# A minibinder against a UDP-glucuronosyltransferase

The target was a UDP-glucuronosyltransferase from Percomorphaceae.

Target sequence: MDFTLEFPRPITPNVVLGDLESWVSGEHGFVVFTLGTMVSDLPEETTSVFLEAFRQIPQKVIWRYTGQVPDSFPENVKLMKWVPQNDLLAHPGARAFITHAGSHGLFEGLCHAVPMVMMPFLGDQADNAVRLASRGAGVVLDIFRHHYRGLLQGLNEVINDTR

Starting binder sequence: SEERRSKLKNALQDMGAKLLFENYEIKSSEEFIKALKDQIKDSYENNPDFKDFSKEEIEEIEKEVIKPFKKVLKIFFP

Backbone model:
């Protein structure tokens, strides 16, 4: 699917993207993980599930995270309070976008043709997620089902699927 | 200014994304494009942030805002 789009992209000064650019550069690419501005603190159990899944992929993971930083986490995970989401999704290394399926995130993921792992919290987010998954834009997962294998399978499907 | 123009385009694109993903009354790409154009026109008539833009500038901004939606709409309304 070709999502070549032209629209203004808010780009922070290269200091953040410059450091981030060297960190995310690599043959395996990277995953962007944001769940919207309303999700600030995830339960420790949920956070551990995400970290275990991320430990098992070769991609780097940029996670917009404002909660309590865990004592340890995988070397391929970078926790950031602010993420240049649109710029990262436009980057050729972007392999997947984990999103709560809010309108803004869905638009950006579709515009940049980045396959999505959608974890909706609200009814309209869930409806849109199911609709887009049926059209091949990604997969839908339940954030509250706490088994890392489901997330890992969803990530592998969207990253390694050539369909 | 180019900065003000870019902020306006981003705001209108966000409005369009909400219209697309949060409104289930719209049943076709054509209906969506009409609704989006109507909302842009209403914004122009009622929002002082548009005051310093000429008619021609607003028409250009409208085209730029709509263009990415035409491709997204093929996924939404095949």
């Amino acid at each position: 699917m070709d999502f070549t789009l032209e629209f203004p992209r808010p780009i922070t000064p290269n200091v953040v993207l410059g450091d981030l650019e060297s960190w995310v550069s690599g043959e395996h690419g990277f995953v962007v993980f944001t769940l919207g501005t309303m999700v600030s603190d995830l339960p420790e159990e949920t956070t551990s599930v995400f970290l275990e899944a991320f430990r098992q992929i070769p991609q780097k993971v940029i996670w917009r995270y404002t909660g309590q930083v865990p004592d340890s986490f995988p070397e391929n995970v970078k926790l950031m309070k602010w993420v240049p989401q649109n710029d990262l999704l436009a980057h050729p290394g972007a392999r997947a976008f984990i999103t709560h399926a809010g309108s803004h995130g869905l638009f950006e993921g579709l515009c940049h043709a980045v396959p999505m792992v959608m974890m909706p919290f609200l009814g309209d987010q869930a409806d849109n997620a199911v609709r887009l998954a049926s059209r091949g834009a990604g997969v839908v997962l339940d954030i509250f089902r706490h088994h890392y294998r489901g997330l890992l399978q969803g990530l592998n499907e969207v990253i390694n699927d050539t369909r | 200014s180019e900065e003000r123009r870019s902020k306006l385009k981003n705001a209108l694109q966000d409005m369009g994304a909400k219209l697309l993903f949060e409104n289930y009354e719209i049943k076709s790409s054509e209906e969506f494009i009409k609704a989006l154009k109507d909302q842009i026109k209403d914004s122009y008539e009622n929002n002082p942030d548009f005051k310093d833009f000429s008619k021609e500038e607003i028409e250009e901004i409208e085209k730029e805002v709509i263009k990415p939606f035409k491709k997204v709409l093929k996924i939404f309304f095949p």

All structures and changes in binding described here were predicted by computation, and none was measured.

## Binder helix 1 and the surface around target Phe107

The first variant carried arginine in place of Lys9 and glutamine in place of Glu22, both in binder helix 1, and was a poorer predicted binder than the starting design. Lys9 had grazed target Pro8, whereas Arg9 found no lasting partner. Gln22 kept the hydrogen bond to target Ser103 and removed a negative charge from beside target Asp124, while binder Gln13 gained contact with target Phe107. These changes looked mostly favorable and did not explain the result.

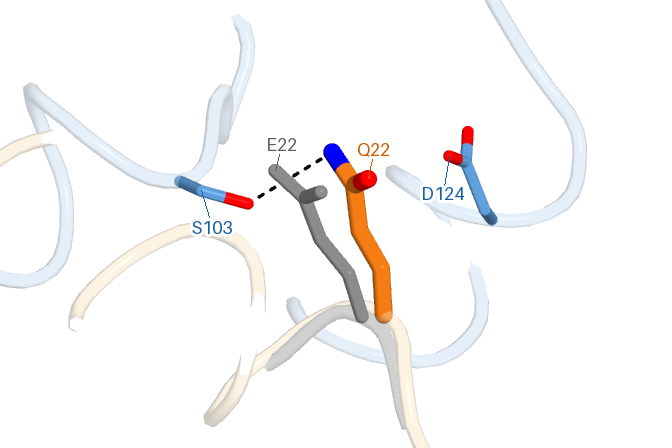
Glutamine (orange) in place of binder Glu22 (gray), with target Ser103 and Asp124 (blue). Dashes in these pictures mark polar contacts in a single prediction; the discussion ignores those that don't recur across predictions.

Glutamine in place of Asn10, together with leucine in place of Phe69, was predicted to diminish binding greatly. Asn10 had made no stable contact, but Phe69, in helix 3, had rested against target Phe107. The variant could not be placed reliably on the target, so the loss of this aromatic pairing was only a plausible cause.

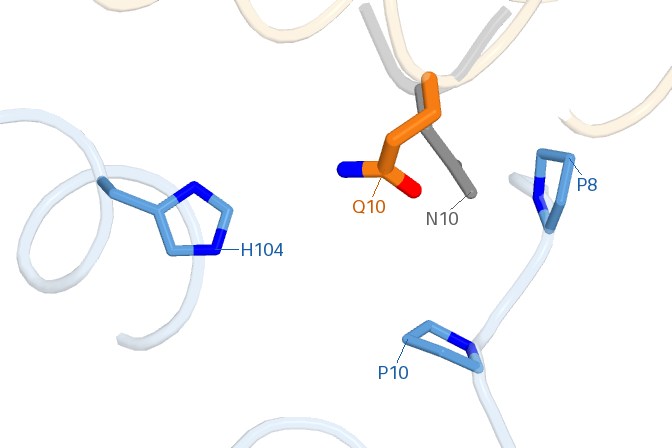
Glutamine in place of Asn10, overlaid on the earlier pose, with target Pro8, Pro10 and His104.

With glutamate in place of Gln13, leucine in place of Phe69 and glutamine in place of Lys71, predicted binding was much weaker than for the starting design, still the current lead. No dependable pose emerged. Gln13 had only brushed target Phe7 and Pro8, while Lys71 had hydrogen-bonded to the backbone of target Thr4 and lain against Thr4 and Leu5. Helix 3 may thus have loosened its hold on both that loop and target Phe107.

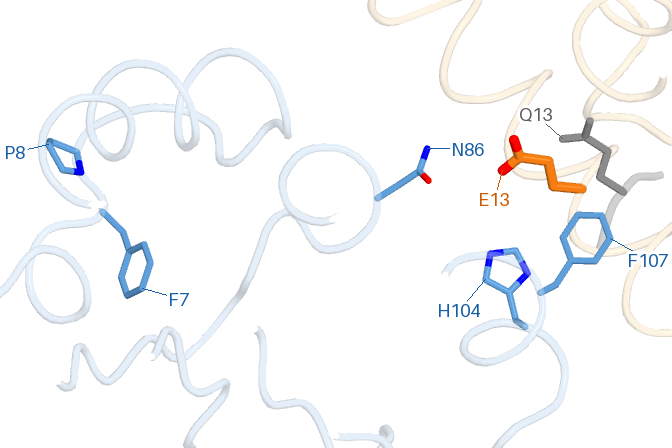
Glutamate in place of Gln13, with target Phe7, Pro8, His104 and Phe107.

Methionine in place of Gln13 and phenylalanine in place of Asp14 gave a poorer predicted binder, whose position on the target was uncertain. Asp14 had formed a hydrogen bond with target His104. A phenylalanine side chain cannot replace that bond, which may have contributed to the decline.

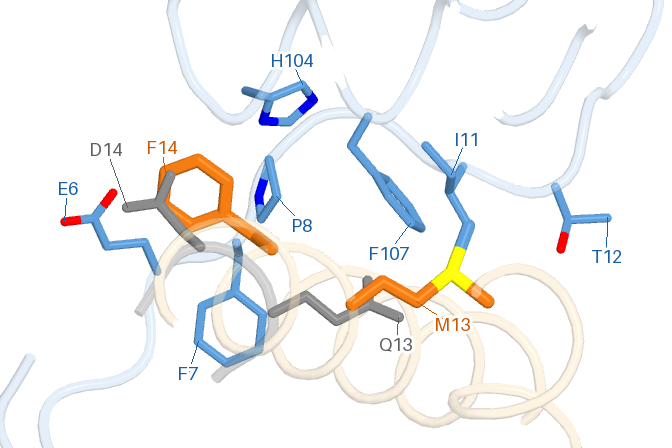
Phenylalanine in place of Asp14 and methionine in place of Gln13, with target Phe7, Pro8, His104 and Phe107.

Glutamate in place of Phe21 and threonine in place of Phe69 weakened predicted binding sharply, leaving no credible pose. Phe21, in helix 1, had nestled among target Ser103, Leu106, Phe107, Leu110 and Asn128, its backbone hydrogen-bonded to Asn128. Burying a carboxylate in this largely nonpolar site would probably be costly, and threonine offered target Phe107 far less surface than a ring.

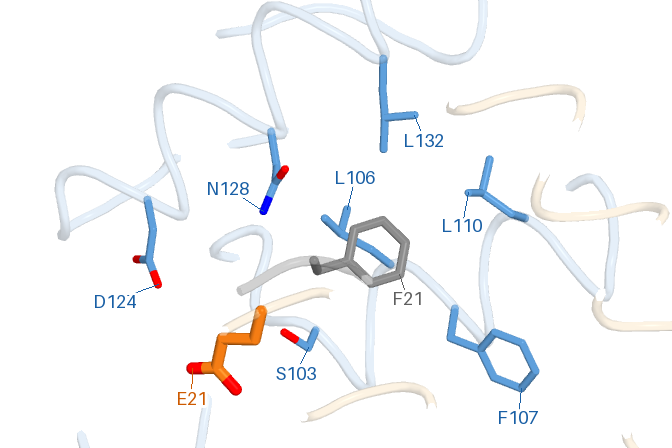
Glutamate in place of Phe21, overlaid on the earlier pose, with target Ser103, Leu106, Phe107, Leu110 and Asn128.

## The binder's loops and the face of helix 3

Lysine in place of Tyr24 and asparagine in place of Asp49, both in loops, were predicted to boost binding, and this variant became the current lead. Tyr24 had hydrogen-bonded to the backbone of target Asp124; Lys24 instead formed salt bridges with target Asp124 and Asp127. Asn49 lightly touched target Thr4, where Asp49 had lacked a regular partner.

The pose also shifted, bringing binder Asn10 against target Pro10 and binder Asp14 against target Pro8, and separating binder Glu22 from the like charge of target Asp124. A positive side chain facing an acidic patch was a likely source of the gain, although neither mutation was tested alone.

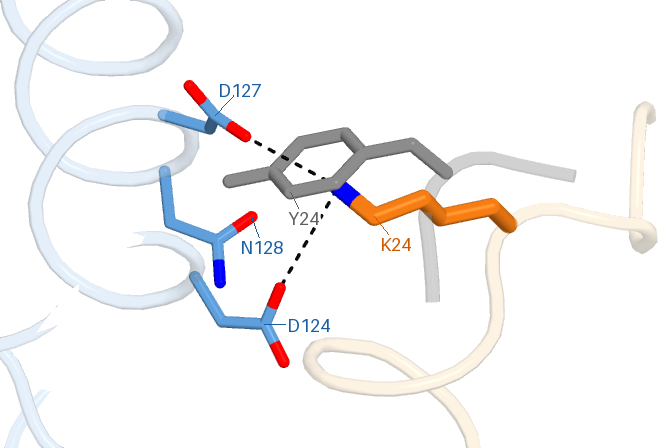
Lysine in place of Tyr24, with target Asp124, Asp127 and Asn128.

On this background, methionine in place of Lys7 and leucine in place of Phe69 produced a much poorer predicted binder with no well-defined pose. Lys7 had only skimmed target Phe7. Leucine at position 69 had now accompanied large losses alongside different mutations, suggesting that a branched aliphatic group could not substitute for the ring facing target Phe107.

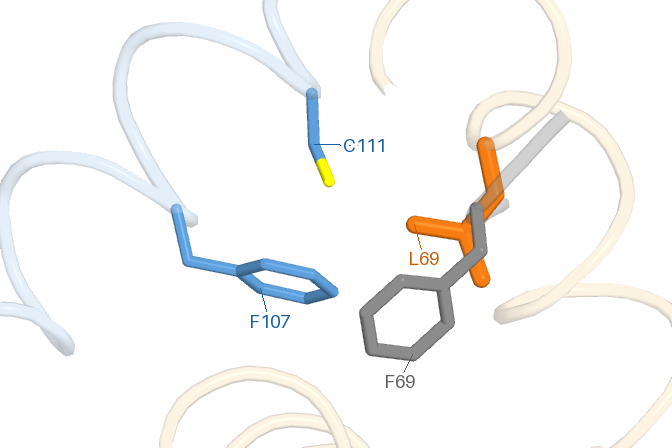
Leucine in place of Phe69, with target Phe107 and Cys111.

The next variant combined leucine in place of Phe21, glutamine in place of Asn49 and tyrosine in place of Phe69, and its predicted binding was far weaker. Its placement was unresolved. Asn49 had been marginal to the interface, whereas both phenylalanines had met target Phe107. Leucine may have underfilled the site of Phe21, or the tyrosine hydroxyl may have been hard to accommodate.

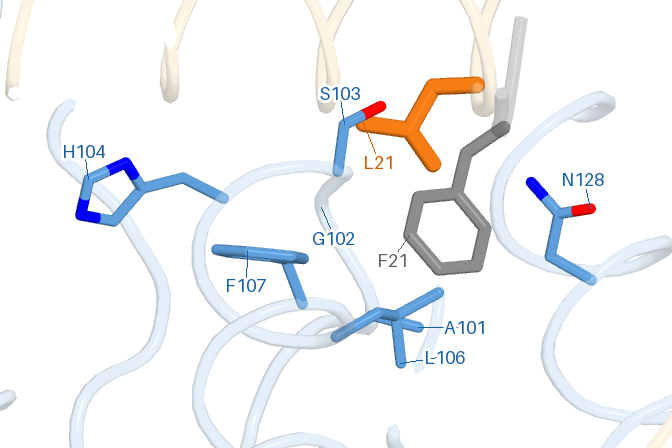
Leucine in place of Phe21, overlaid on the earlier pose, with target Ser103, Leu106, Phe107 and Asn128.

Alanine in place of Ser6, with leucine in place of both Val72 and Phe76, was predicted to diminish binding severely, and the complex could not be modelled with confidence. Ser6 had made no persistent contact. Val72 had fitted against target Phe107, Leu110 and Cys111, while Phe76 had lain along target Arg131 and hydrogen-bonded through its backbone to target Arg135. Leucine was perhaps too bulky for position 72 and too small for position 76.

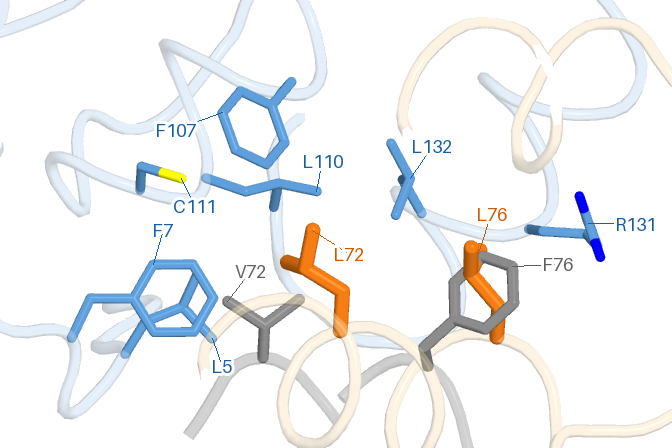
Leucine in place of Val72 and Phe76, with target Phe107, Leu110, Cys111, Arg131 and Leu132.

Aspartate in place of Asn49 and arginine in place of Phe69 made a far poorer predicted binder that lacked a reliable pose. The first mutation merely restored the starting residue at a position near target Thr4. Suspicion therefore fell mainly on the second, which put a charge where a nonpolar ring had met target Phe107.

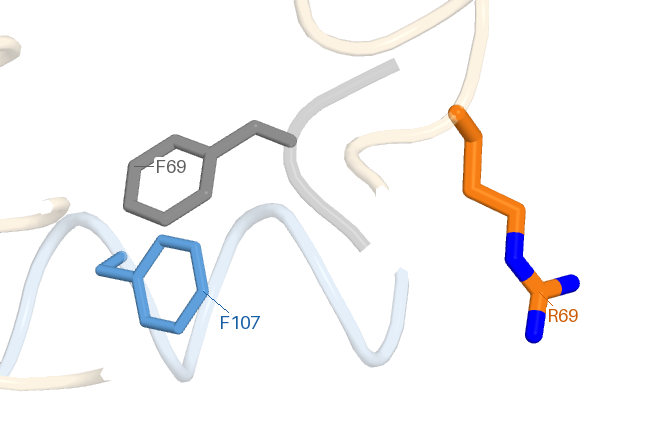
Arginine in place of Phe69, overlaid on the earlier pose, with target Phe107.

## The regions around target Ser103 and Arg135

With tyrosine in place of Glu22 and aspartate in place of Pro78, predicted binding fell steeply. Glu22 had hydrogen-bonded to target Ser103, and the terminal Pro78 had leaned on target Arg135. Both contacts may have been disturbed, but without a trustworthy pose the size of the loss remained unexplained.

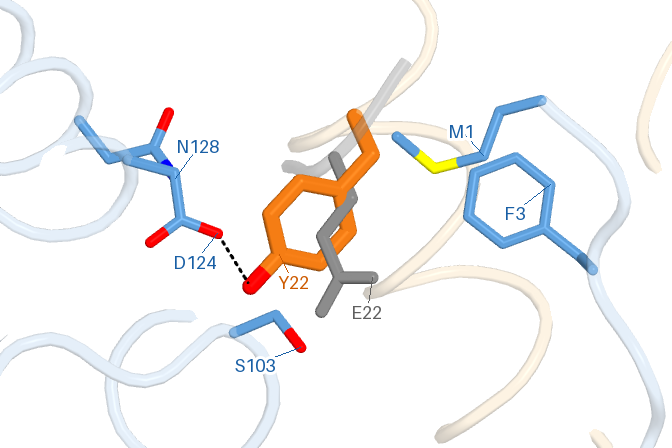
Tyrosine in place of Glu22, with target Ser103, Asp124 and Asn128.

Isoleucine in place of Phe21 and lysine in place of Pro78 gave much weaker predicted binding and an undetermined pose. Although hydrophobic, isoleucine probably could not span the surface from target Ser103 to Asn128 as the flat ring had. Lys78 may also have been repelled by target Arg135.

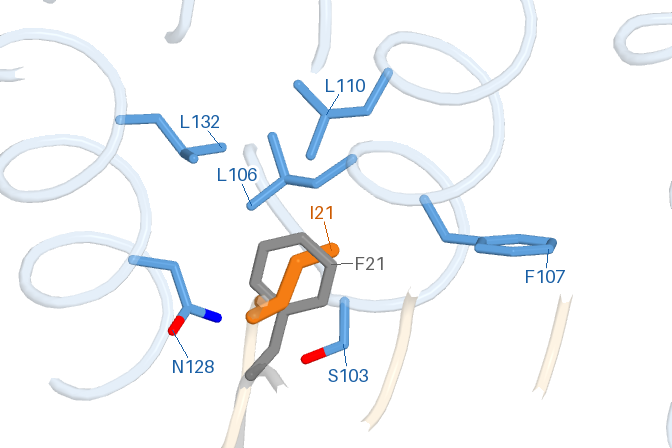
Isoleucine in place of Phe21, with target Ser103, Leu106, Phe107, Leu110 and Asn128.

Glutamine in place of Ala17 and tyrosine in place of Ile75 gave a better predicted binder, which became the current lead. Ala17 had touched target Ser103 and Phe107, and Gln17 retained the latter contact. Ile75 had met target Leu110 and hydrogen-bonded through its backbone to target Arg135; Tyr75 lacked that bond but lay across target Leu110, Arg135 and Ala137.

As the pose shifted, binder Leu20 reached target Phe107, and binder Phe76 reached target Leu110 and Leu132. In exchange, Phe21 lost its contact with target Leu110 and its backbone bond to target Asn128, and Glu22 lost its bond to target Ser103. Broader nonpolar contact appeared to outweigh the lost hydrogen bonds, though the credit belonged to the mutations jointly.

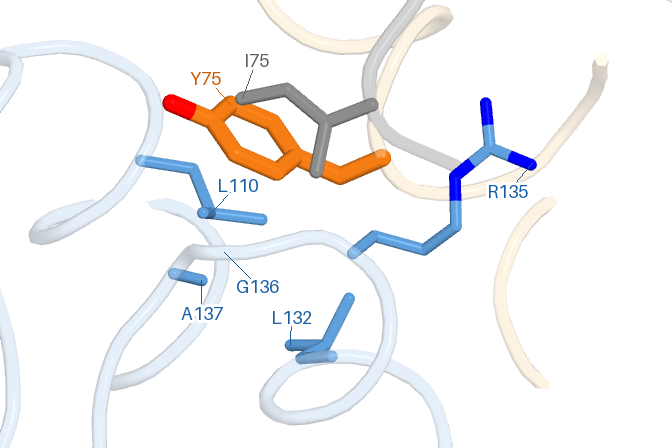
Tyrosine in place of Ile75, with target Leu110, Leu132, Arg135 and Ala137.

## The target's N-terminal loop and helical face

Leucine in place of Ser6, glycine in place of Asn10 and tyrosine in place of Phe77 made predicted binding stronger, and all three passed into the current lead. Neither Ser6 nor, by this stage, Asn10 had held a stable contact. Leu6 settled against target Pro10, Gly10 sat at the fringe of target Pro8 and Pro10, and Tyr77 preserved the backbone hydrogen bond that Phe77 had made to target Arg135.

The binder moved again: its Lys9 met target Pro10, its Ala11 met target Phe7, and its Gln13 hydrogen-bonded to the backbone of target Arg9, while its Pro68 left target Phe107. Leucine suits the nonpolar ring of proline, and removing the side chain at position 10 may have let helix 1 approach the loop more closely.

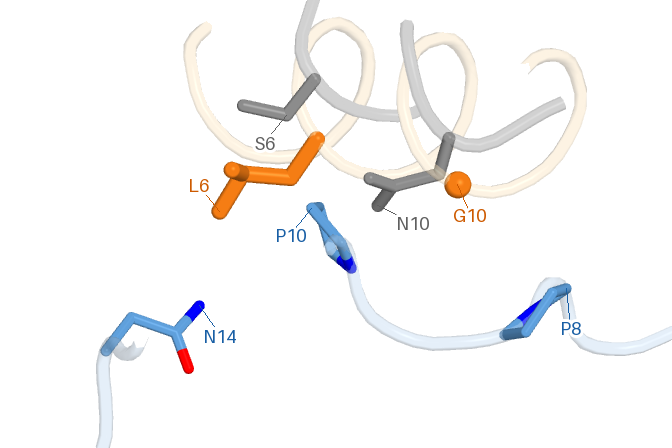
Glycine in place of Asn10 and leucine in place of Ser6, with target Pro8, Pro10 and Asn14.

Tyrosine in place of Phe21 and leucine in place of Phe76 were predicted to diminish binding greatly, and no convincing pose was found. In the current lead, Phe21 contacted target Ser103, Leu106 and Asn128, and Phe76 contacted target Leu110, Arg131 and Leu132. So large a loss from conservative mutations suggested that at least one site depended closely on the shape of phenylalanine.

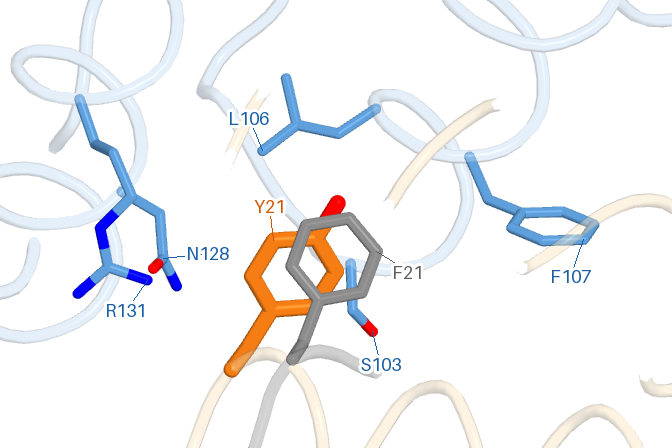
Tyrosine in place of Phe21, with target Ser103, Leu106, Phe107 and Asn128.

Glutamate in place of Gln13, asparagine in place of Asp14 and leucine in place of Lys70 left predicted binding essentially unchanged, and the current lead was retained. Glu13 still lay against target Pro10 and Ile11 and bonded to the Ile11 backbone, but lost the backbone of target Arg9 and the contact with target Phe107. Asn14 touched target Pro8 as Asp14 had, and position 70 remained unengaged. New hydrogen bonds, from binder Lys9 to target Thr12 and from binder Gln17 to target His104, may have offset the losses.

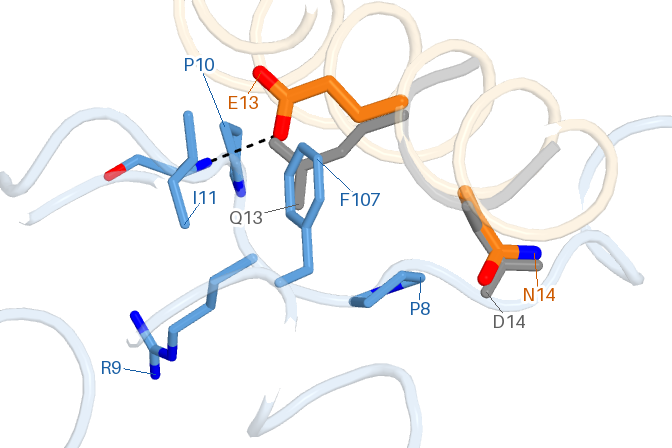
Glutamate in place of Gln13 and asparagine in place of Asp14, with target Pro8, Arg9, Pro10, Ile11 and Phe107.

A variant with valine in place of Gly10, glycine in place of Phe76 and glutamine in place of Tyr77 was a much poorer predicted binder and could not be positioned with any certainty. Glycine removed the ring that had covered target Leu110, Arg131 and Leu132, and may have destabilized the end of helix 3. Valine may have crowded target Pro8 and Pro10. Tyr77 had bonded to target Arg135 through its backbone, making its replacement a less obvious cause.

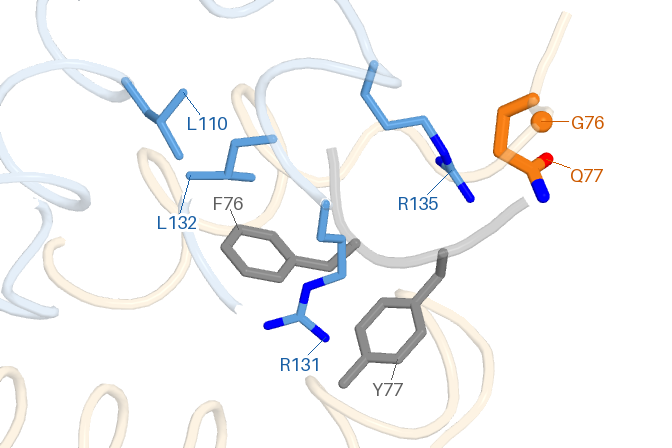
Glycine in place of Phe76 and glutamine in place of Tyr77, overlaid on the earlier pose, with target Leu110, Arg131, Leu132 and Arg135.

## The interface as a whole

The best design overall carried Leu6, Gly10, Gln17, Lys24, Asn49, Tyr75 and Tyr77. It was a far better predicted binder than the starting design, and its interface was modelled with confidence.

Final binder sequence: SEERRLKLKGALQDMGQKLLFENKEIKSSEEFIKALKDQIKDSYENNPNFKDFSKEEIEEIEKEVIKPFKKVLKYFYP

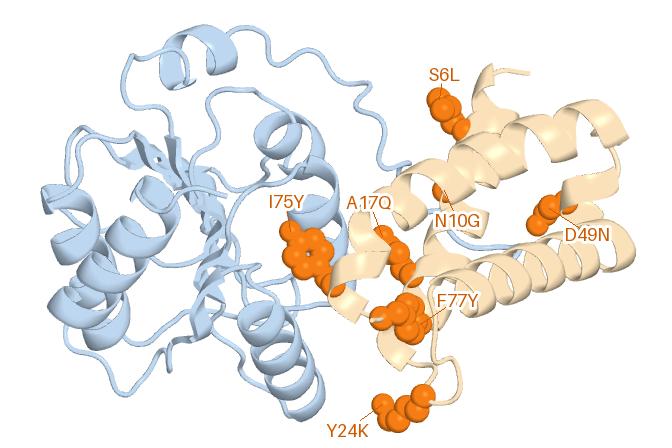
The final complex, with the target in pale blue, the binder in pale orange and the side chains that differ from the start as orange spheres.

The predictions favored a binder that covered the target's helical face with well-fitted nonpolar side chains: Phe21 against target Leu106 and Asn128, Phe69 and Val72 against target Phe107, and Phe76 against target Leu110, Arg131 and Leu132. Around this core, they favored glutamine at position 17, beside target His104 and Phe107, together with tyrosine at position 75, reaching toward target Arg135 and Ala137.

At the target's N-terminal loop, the preferred combination was leucine at binder position 6, glycine at 10 and a polar residue at 13 that could bond to the target backbone. Lysine at 24, facing target Asp124 and Asp127, was favored together with asparagine at 49. In the final model Asn49 rested on target Phe3, but the Lys24 salt bridges were no longer evident, so their lasting value was uncertain.

The changes to avoid, on these predictions, were replacements of binder Phe21, Phe69 or Phe76, even by leucine or, at positions 21 and 69, tyrosine. Thinner evidence argued against enlarging Val72 or placing a charge at position 78. None of these mutations was examined alone, but every variant that gave up one of the three phenylalanines was a far poorer predicted binder.